# Designing a minibinder for Cas2, substitution by substitution

The target is the CRISPR-associated endoribonuclease Cas2 from Burkholderiales: MSQHATAQWLVTYDIADPRRLSRLFKYLKKNGVPVQYSVFLVEASAIRMAAMMVQIDSIIHPQADDVRAYCLPDTLWQATLGKSILPADTLPGNDFLLR

The starting binder has 80 residues: NNSGEPPSLKEIIRAAQVIARYYREKGLEGSGPLSQEEIRRVLEENGYNPDAQSELIEDLSDLNYKQVMKYVKLLKEMEQ

Predicted starting complex, target first:
């Protein structure tokens, strides 16, 4: 895959401090959509995601917090069960197979 | 360069290093991020096509010097 091609990423986090959590959440809302508690979906190239991870690094505490980014494959299968925490169609411009 | 293709990861790393060097040469390590216009000019002066590097320019304009250095480190890790 080209490192310049836009891809979809799951960015997951576990932040120990409420103020850092609020700052990280605000940052991630500018760049993606929440899909579950502590999980965002972000559309970005790998180069752009690296820049975002640098910005996130300035927000978090390295001994207390955990942030990870996973590049999703182009052919993503997903399934959902139970009550949705977020509204349907949380991904602007893209439709996943929900339900 | 002026090809229609996106720059290689190695070219992006070298361009980012040019910007990091500019911070040091101008004594801007303690300043905020450079503007996109400044970054474009510095890259052009160093033989890069700023239009081919538009994504890098956007990304760098949000980073201060210390963050640029971390960015270069991450990009190098991607190369491996």
């Amino acid at each position: 895959m080209s490192q310049h091609a836009t891809a979809q990423w799951l960015v997951t986090y576990d932040i120990a401090d409420p103020r850092r959590l609020s700052r990280l959440f605000k940052y991630l809302k500018k760049n993606g959509v929440p899909v579950q508690y502590s999980v965002f979906l972000v559309e970005a190239s790998a180069i752009r995601m690296a820049a975002m991870m640098v910005q996130i690094d300035s927000i978090i505490h390295p001994q207390a917090d955990d942030v990870r980014a996973y590049c999703l494959p182009d052919t993503l299968w997903q399934a959902t069960l139970g009550k949705s925490i977020l509204p349907a169609d949380t991904l602007p411009g893209n439709d996943f197979l929900l339900r | 360069n002026n090809s229609g293709e996106p720059p290689s990861l190695k070219e992006i790393i070298r361009a980012a290093q040019v910007i990091a060097r500019y911070y040091r040469e101008k004594g801007l390590e303690g300043s905020g991020p450079l503007s996109q216009e400044e970054i474009r000019r510095v890259l052009e002066e160093n033989g890069y096509n700023p239009d081919a590097q538009s994504e890098l320019i956007e990304d760098l304009s949000d980073l201060n010097y210390k963050q640029v250095m971390k960015y270069v480190k991450l990009l190098k890790e991607m190369e491996q």

The site centers on a target helix running through A46, I47, R48, A50, A51, V54 and D57. Nearby lie the target's strand residue W9 and loop residues S2, Q3, H4 and S45. Nothing here is measured: all structures and effects on binding are computed.

Each design changes the template, meaning the best binder so far, and is compared with it. Substituted positions always belong to the binder.

## 1. L63M and K70L

Loop residue L63 rests on target Q55, while K70 in helix 4 touches target V54 and forms a salt bridge with D57. What do L63M and K70L do together?

Result: The design ranks higher and becomes the template. M63 settles against target A51 and V54, and L70 lies against V54 and D57. Extra nonpolar packing may outweigh the lost salt bridge, though neither substitution can be credited alone.

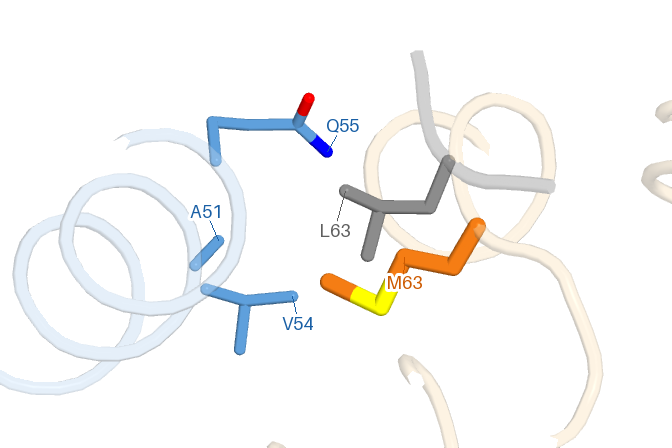
L63M near target A51, V54 and Q55, with the old side chain gray, the new one orange and target residues blue. Only one of the repeated predictions is pictured each time, with dashes for its possible hydrogen bonds; a bond that most other predictions lack is treated as absent in the text.

## 2. D59E

In helix 3, D59 forms a salt bridge with target R48 and touches A51. How does the longer acid of D59E fare?

Result: The predicted effect is positive, and E59 joins the template. It keeps both partners, while binder E55 and E58 give up their bridges to R48. Binder E55 gains contact with target I47, and binder M78 with W9 and M49. The extra reach may let the binder seat more snugly.

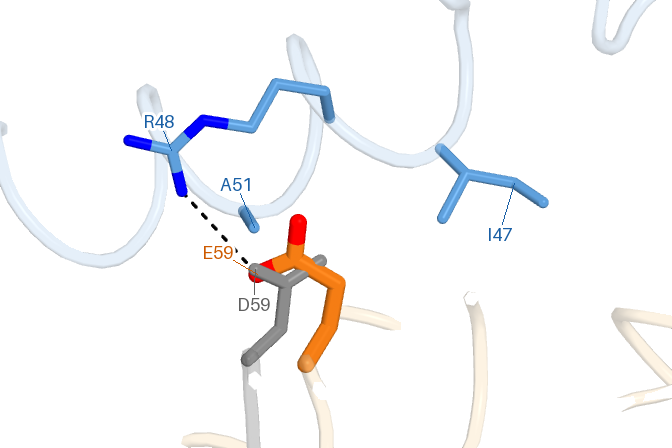
D59E with target I47, R48 and A51.

## 3. E59D and L70Q

E59 pairs with target R48, and L70 covers target V54 and D57. What follows from combining E59D with L70Q?

Result: This design scores below the template. D59 still bridges to R48 and Q70 hydrogen-bonds to D57, but helix 4 loses contacts with target A50 and M53. Undoing the previous gain probably contributes; the role of Q70 is not isolated.

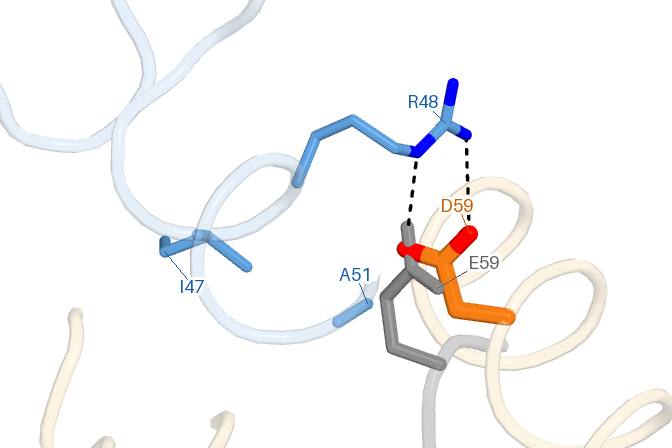
E59D with target I47, R48 and A51.

## 4. Y71I

Y71 in helix 4 covers target A50, A51 and V54 and hydrogen-bonds to the backbone of I47. What does Y71I change?

Result: The ranking hardly moves, so Y71 stays. I71 covers the same nonpolar patch without the hydrogen bond, suggesting that this bond is dispensable.

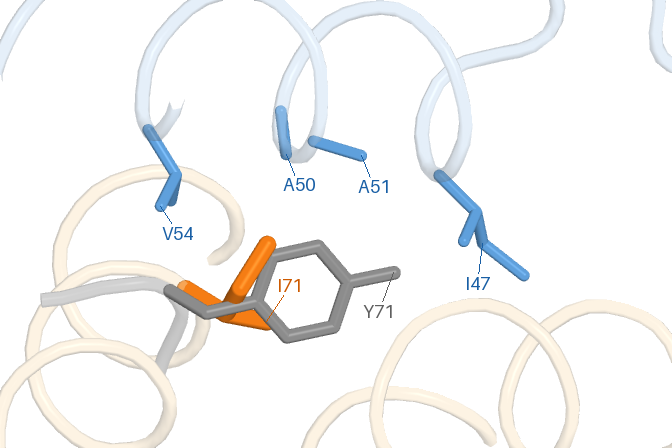
Y71I with target I47, A50, A51 and V54.

## 5. M78T

M78, late in helix 4, nestles against target W9, A46, M49 and A50. How does M78T compare?

Result: It is predicted to bind far worse. T78 reaches only A46, and binder E55 and Y71 lose their hydrogen bonds to the target. Threonine is probably too short and polar for this hydrophobic patch.

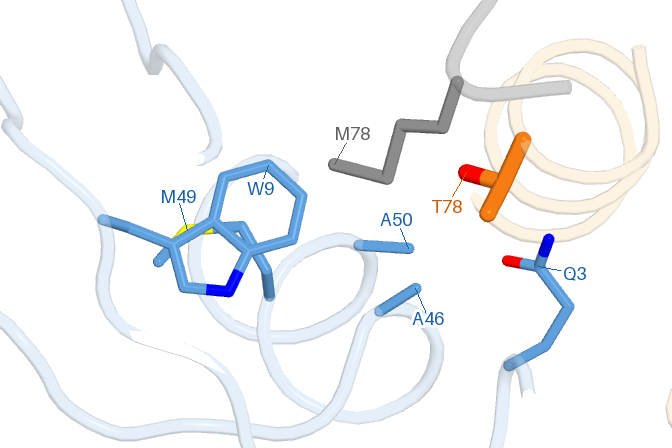
M78T with target Q3, W9, A46, M49 and A50.

## 6. P7L

Loop residue P7 touches target H4 and makes a backbone hydrogen bond to it. What is the effect of P7L?

Result: The design ranks about level, and the template stands. L7 has no lasting target contact, so this contact with H4 seems to add little.

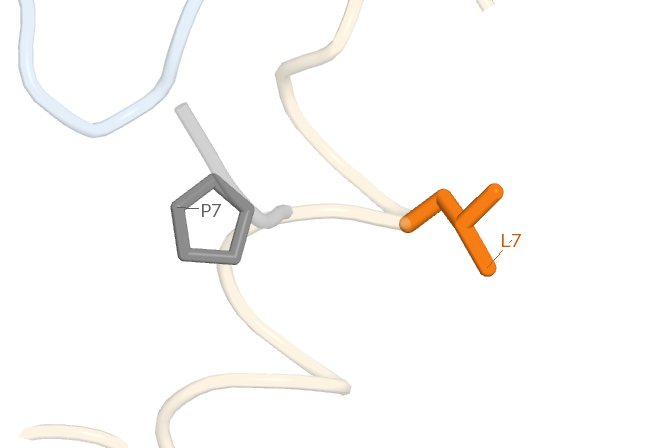
P7L, with the old binder laid onto the new pose.

## 7. Y71M

The template still has Y71 over target A50, A51 and V54, bonded to the I47 backbone. What about Y71M?

Result: This one scores above the template and replaces it. M71 keeps the packing and adds I47 to it in place of the hydrogen bond. A long, flexible, nonpolar side chain plausibly molds to this surface better than a rigid ring or the shorter isoleucine.

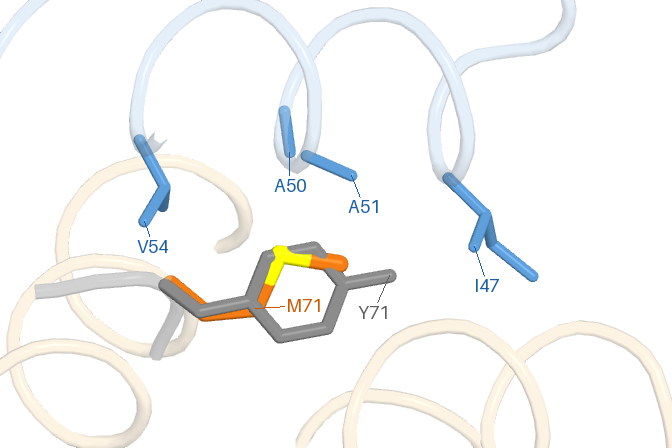
Y71M with target I47, A50, A51 and V54.

## 8. S54Q

Binder S54 in helix 3 hydrogen-bonds to target Q3. Does S54Q make a difference?

Result: The predicted effect is neutral, and S54 stays. Q54 finds no steady partner on the target, which suggests the serine's bond is worth little.

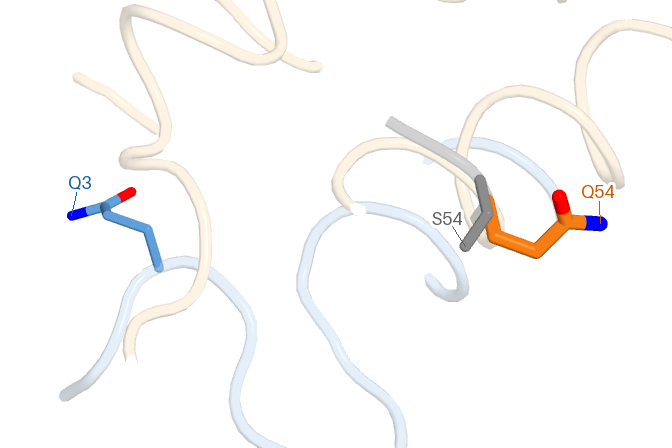
S54Q with target Q3.

## 9. A52N

A52 in helix 3 just grazes target Q3. What happens with the larger, polar side chain of A52N?

Result: The design scores about the same and is not kept. N52 makes no consistent target contact, as might be expected at the rim of the interface.

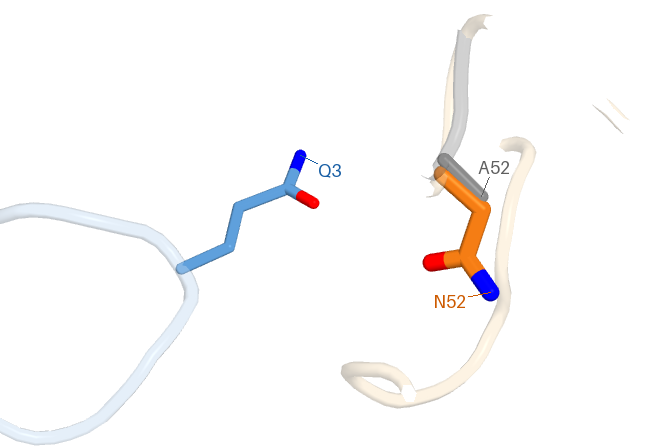
A52N with target Q3.

## 10. M71V

M71 spans target I47, A50, A51 and V54. Where does M71V leave the design?

Result: It ranks far lower, and the binder can no longer be placed reliably on the target. Valine may be too small to fill this central spot. Isoleucine is also branched and was tolerated, so branching alone is an unlikely cause.

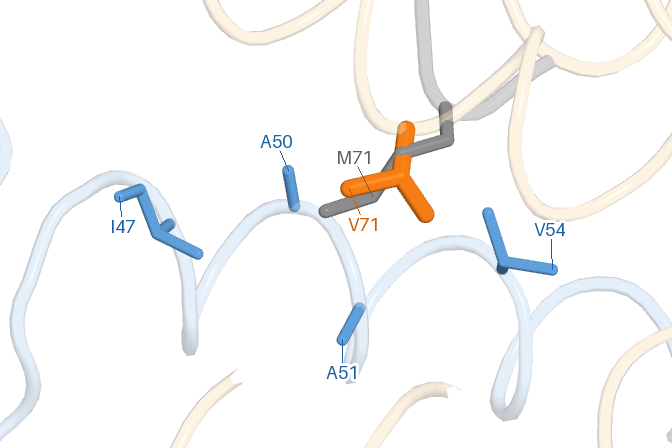
M71V with target I47, A50, A51 and V54.

## 11. E55R and L75Q

E55 in helix 3 hydrogen-bonds to target S2, S45 and, through the backbone, Q3, and also touches I47. L75 in helix 4 sits on target A50. How do E55R and L75Q fare together?

Result: The predicted effect is strongly negative, with no trustworthy docking arrangement. R55 would put positive charge near target R48, and Q75 a polar group on a nonpolar surface. Either or both could be responsible.

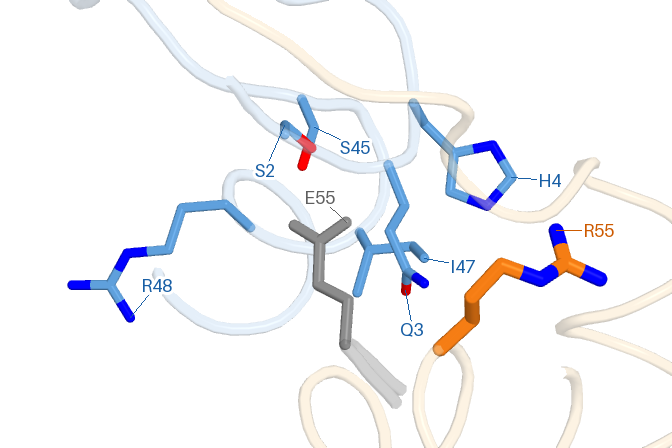
E55R with target S2, Q3, H4, S45, I47 and R48, the variant laid onto the earlier design's pose.

## 12. I12V

I12 in helix 1 leans on target H4 and I47. What comes of trimming it with I12V?

Result: The design ranks roughly alongside the template, which keeps I12. V12 lets go of H4 but holds I47, apparently the more useful contact.

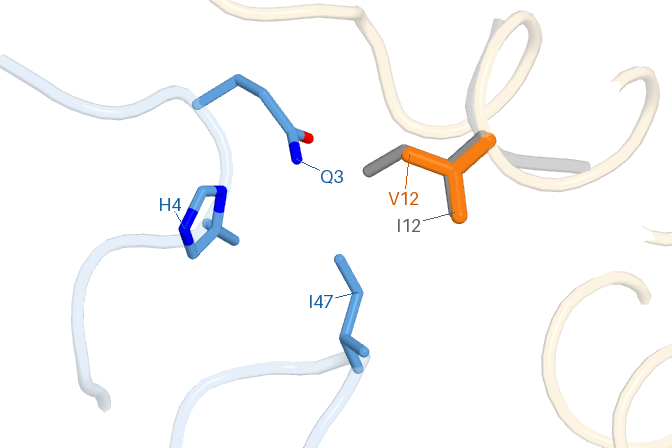
I12V with target Q3, H4 and I47.

## 13. L56R

L56 in helix 3 only brushes target I47. How does the design respond to L56R?

Result: It scores far below the template. R56 likewise only brushes I47, so direct contacts explain little. However, binder E59 loses its salt bridge to target R48. Arginine may compete for that acid or disturb the binder's own packing.

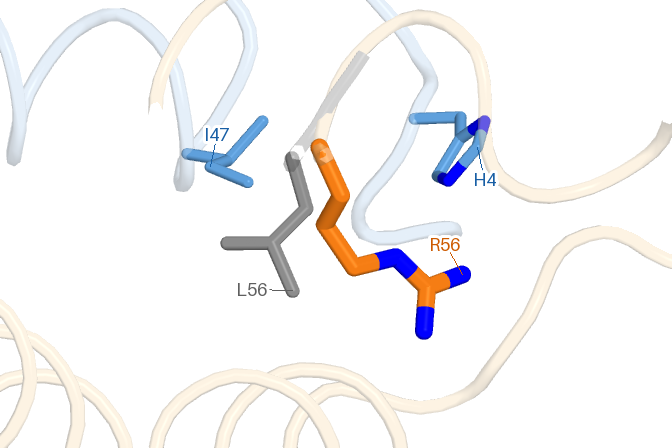
L56R with target H4 and I47.

## 14. I12K

I12 still rests against target H4 and I47. What does the charged side chain of I12K bring?

Result: The design is predicted to bind far worse. K12 has no stable target contact, the binder shifts, and its E55 loses target S45 and I47. Since valine was tolerated, this position probably needs nonpolar character more than an exact size.

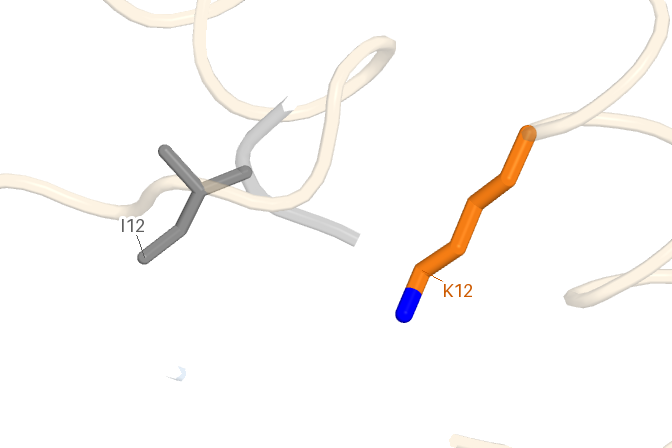
I12K, with the old binder laid onto the new pose.

## 15. A52T and S54K

Binder A52 skims target Q3, and binder S54 hydrogen-bonds to it. What do A52T and S54K do as a pair?

Result: The ranking is essentially unchanged, and so is the template. T52 only grazes target H4, and K54 has no steady target partner. Both positions again look peripheral.

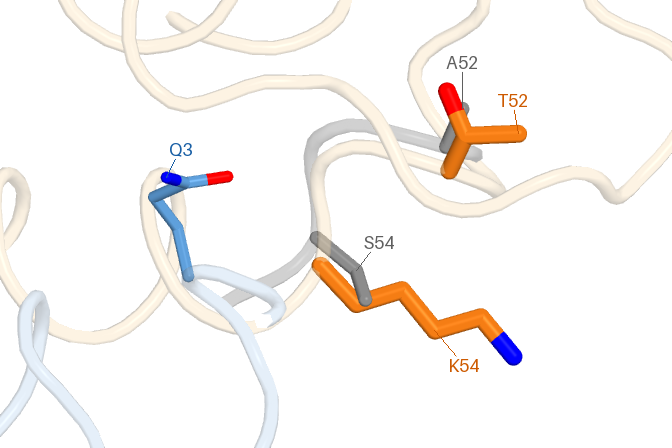
A52T and S54K with target Q3.

## 16. E59M

E59 bridges to target R48 and touches A51. How does trading charge for a nonpolar chain with E59M turn out?

Result: The design ranks lower. M59 lies against target I47, R48 and A51, but the salt bridge is gone, as is binder E55's hydrogen bond to target S45. The added packing apparently cannot make up for them.

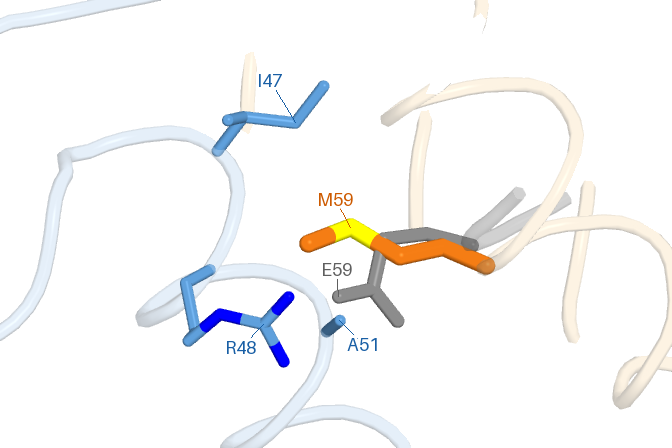
E59M with target I47, R48 and A51.

## What this target wants

The best binder is design 7, carrying D59E, L63M, K70L and Y71M. It ranks far higher than the start, and its interface is predicted with confidence.

Final sequence: NNSGEPPSLKEIIRAAQVIARYYREKGLEGSGPLSQEEIRRVLEENGYNPDAQSELIEELSDMNYKQVMLMVKLLKEMEQ

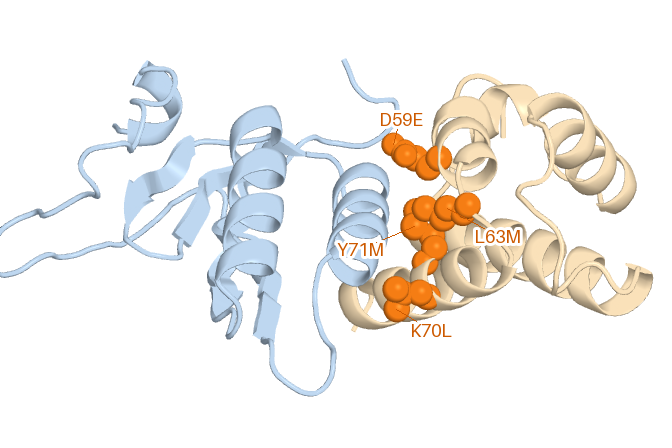
The final complex, with the target pale blue, the binder pale orange and the side chains that differ from the start as orange spheres.

The predictions favor broad nonpolar coverage of the target helix. Methionine suits binder position 71, over target I47, A50, A51 and V54, and position 78, reaching W9 and M49. Binder M63 and L70, favored as a pair, flank target V54, while L74 and L75 cover A50. Position 12 wants a nonpolar side chain against target I47.

Beside that patch, the predictions favor glutamate at binder position 59, facing target R48, over aspartate or methionine. Binder E55 hydrogen-bonds to target S2 and S45, though it is never changed alone. Binder positions 7, 52 and 54, near the target's N-terminal loop, tolerate the substitutions tried.

They disfavor side chains as short as valine at binder position 71 or threonine at 78, positive charge at 12 or 56, and the combination of E55R with L75Q.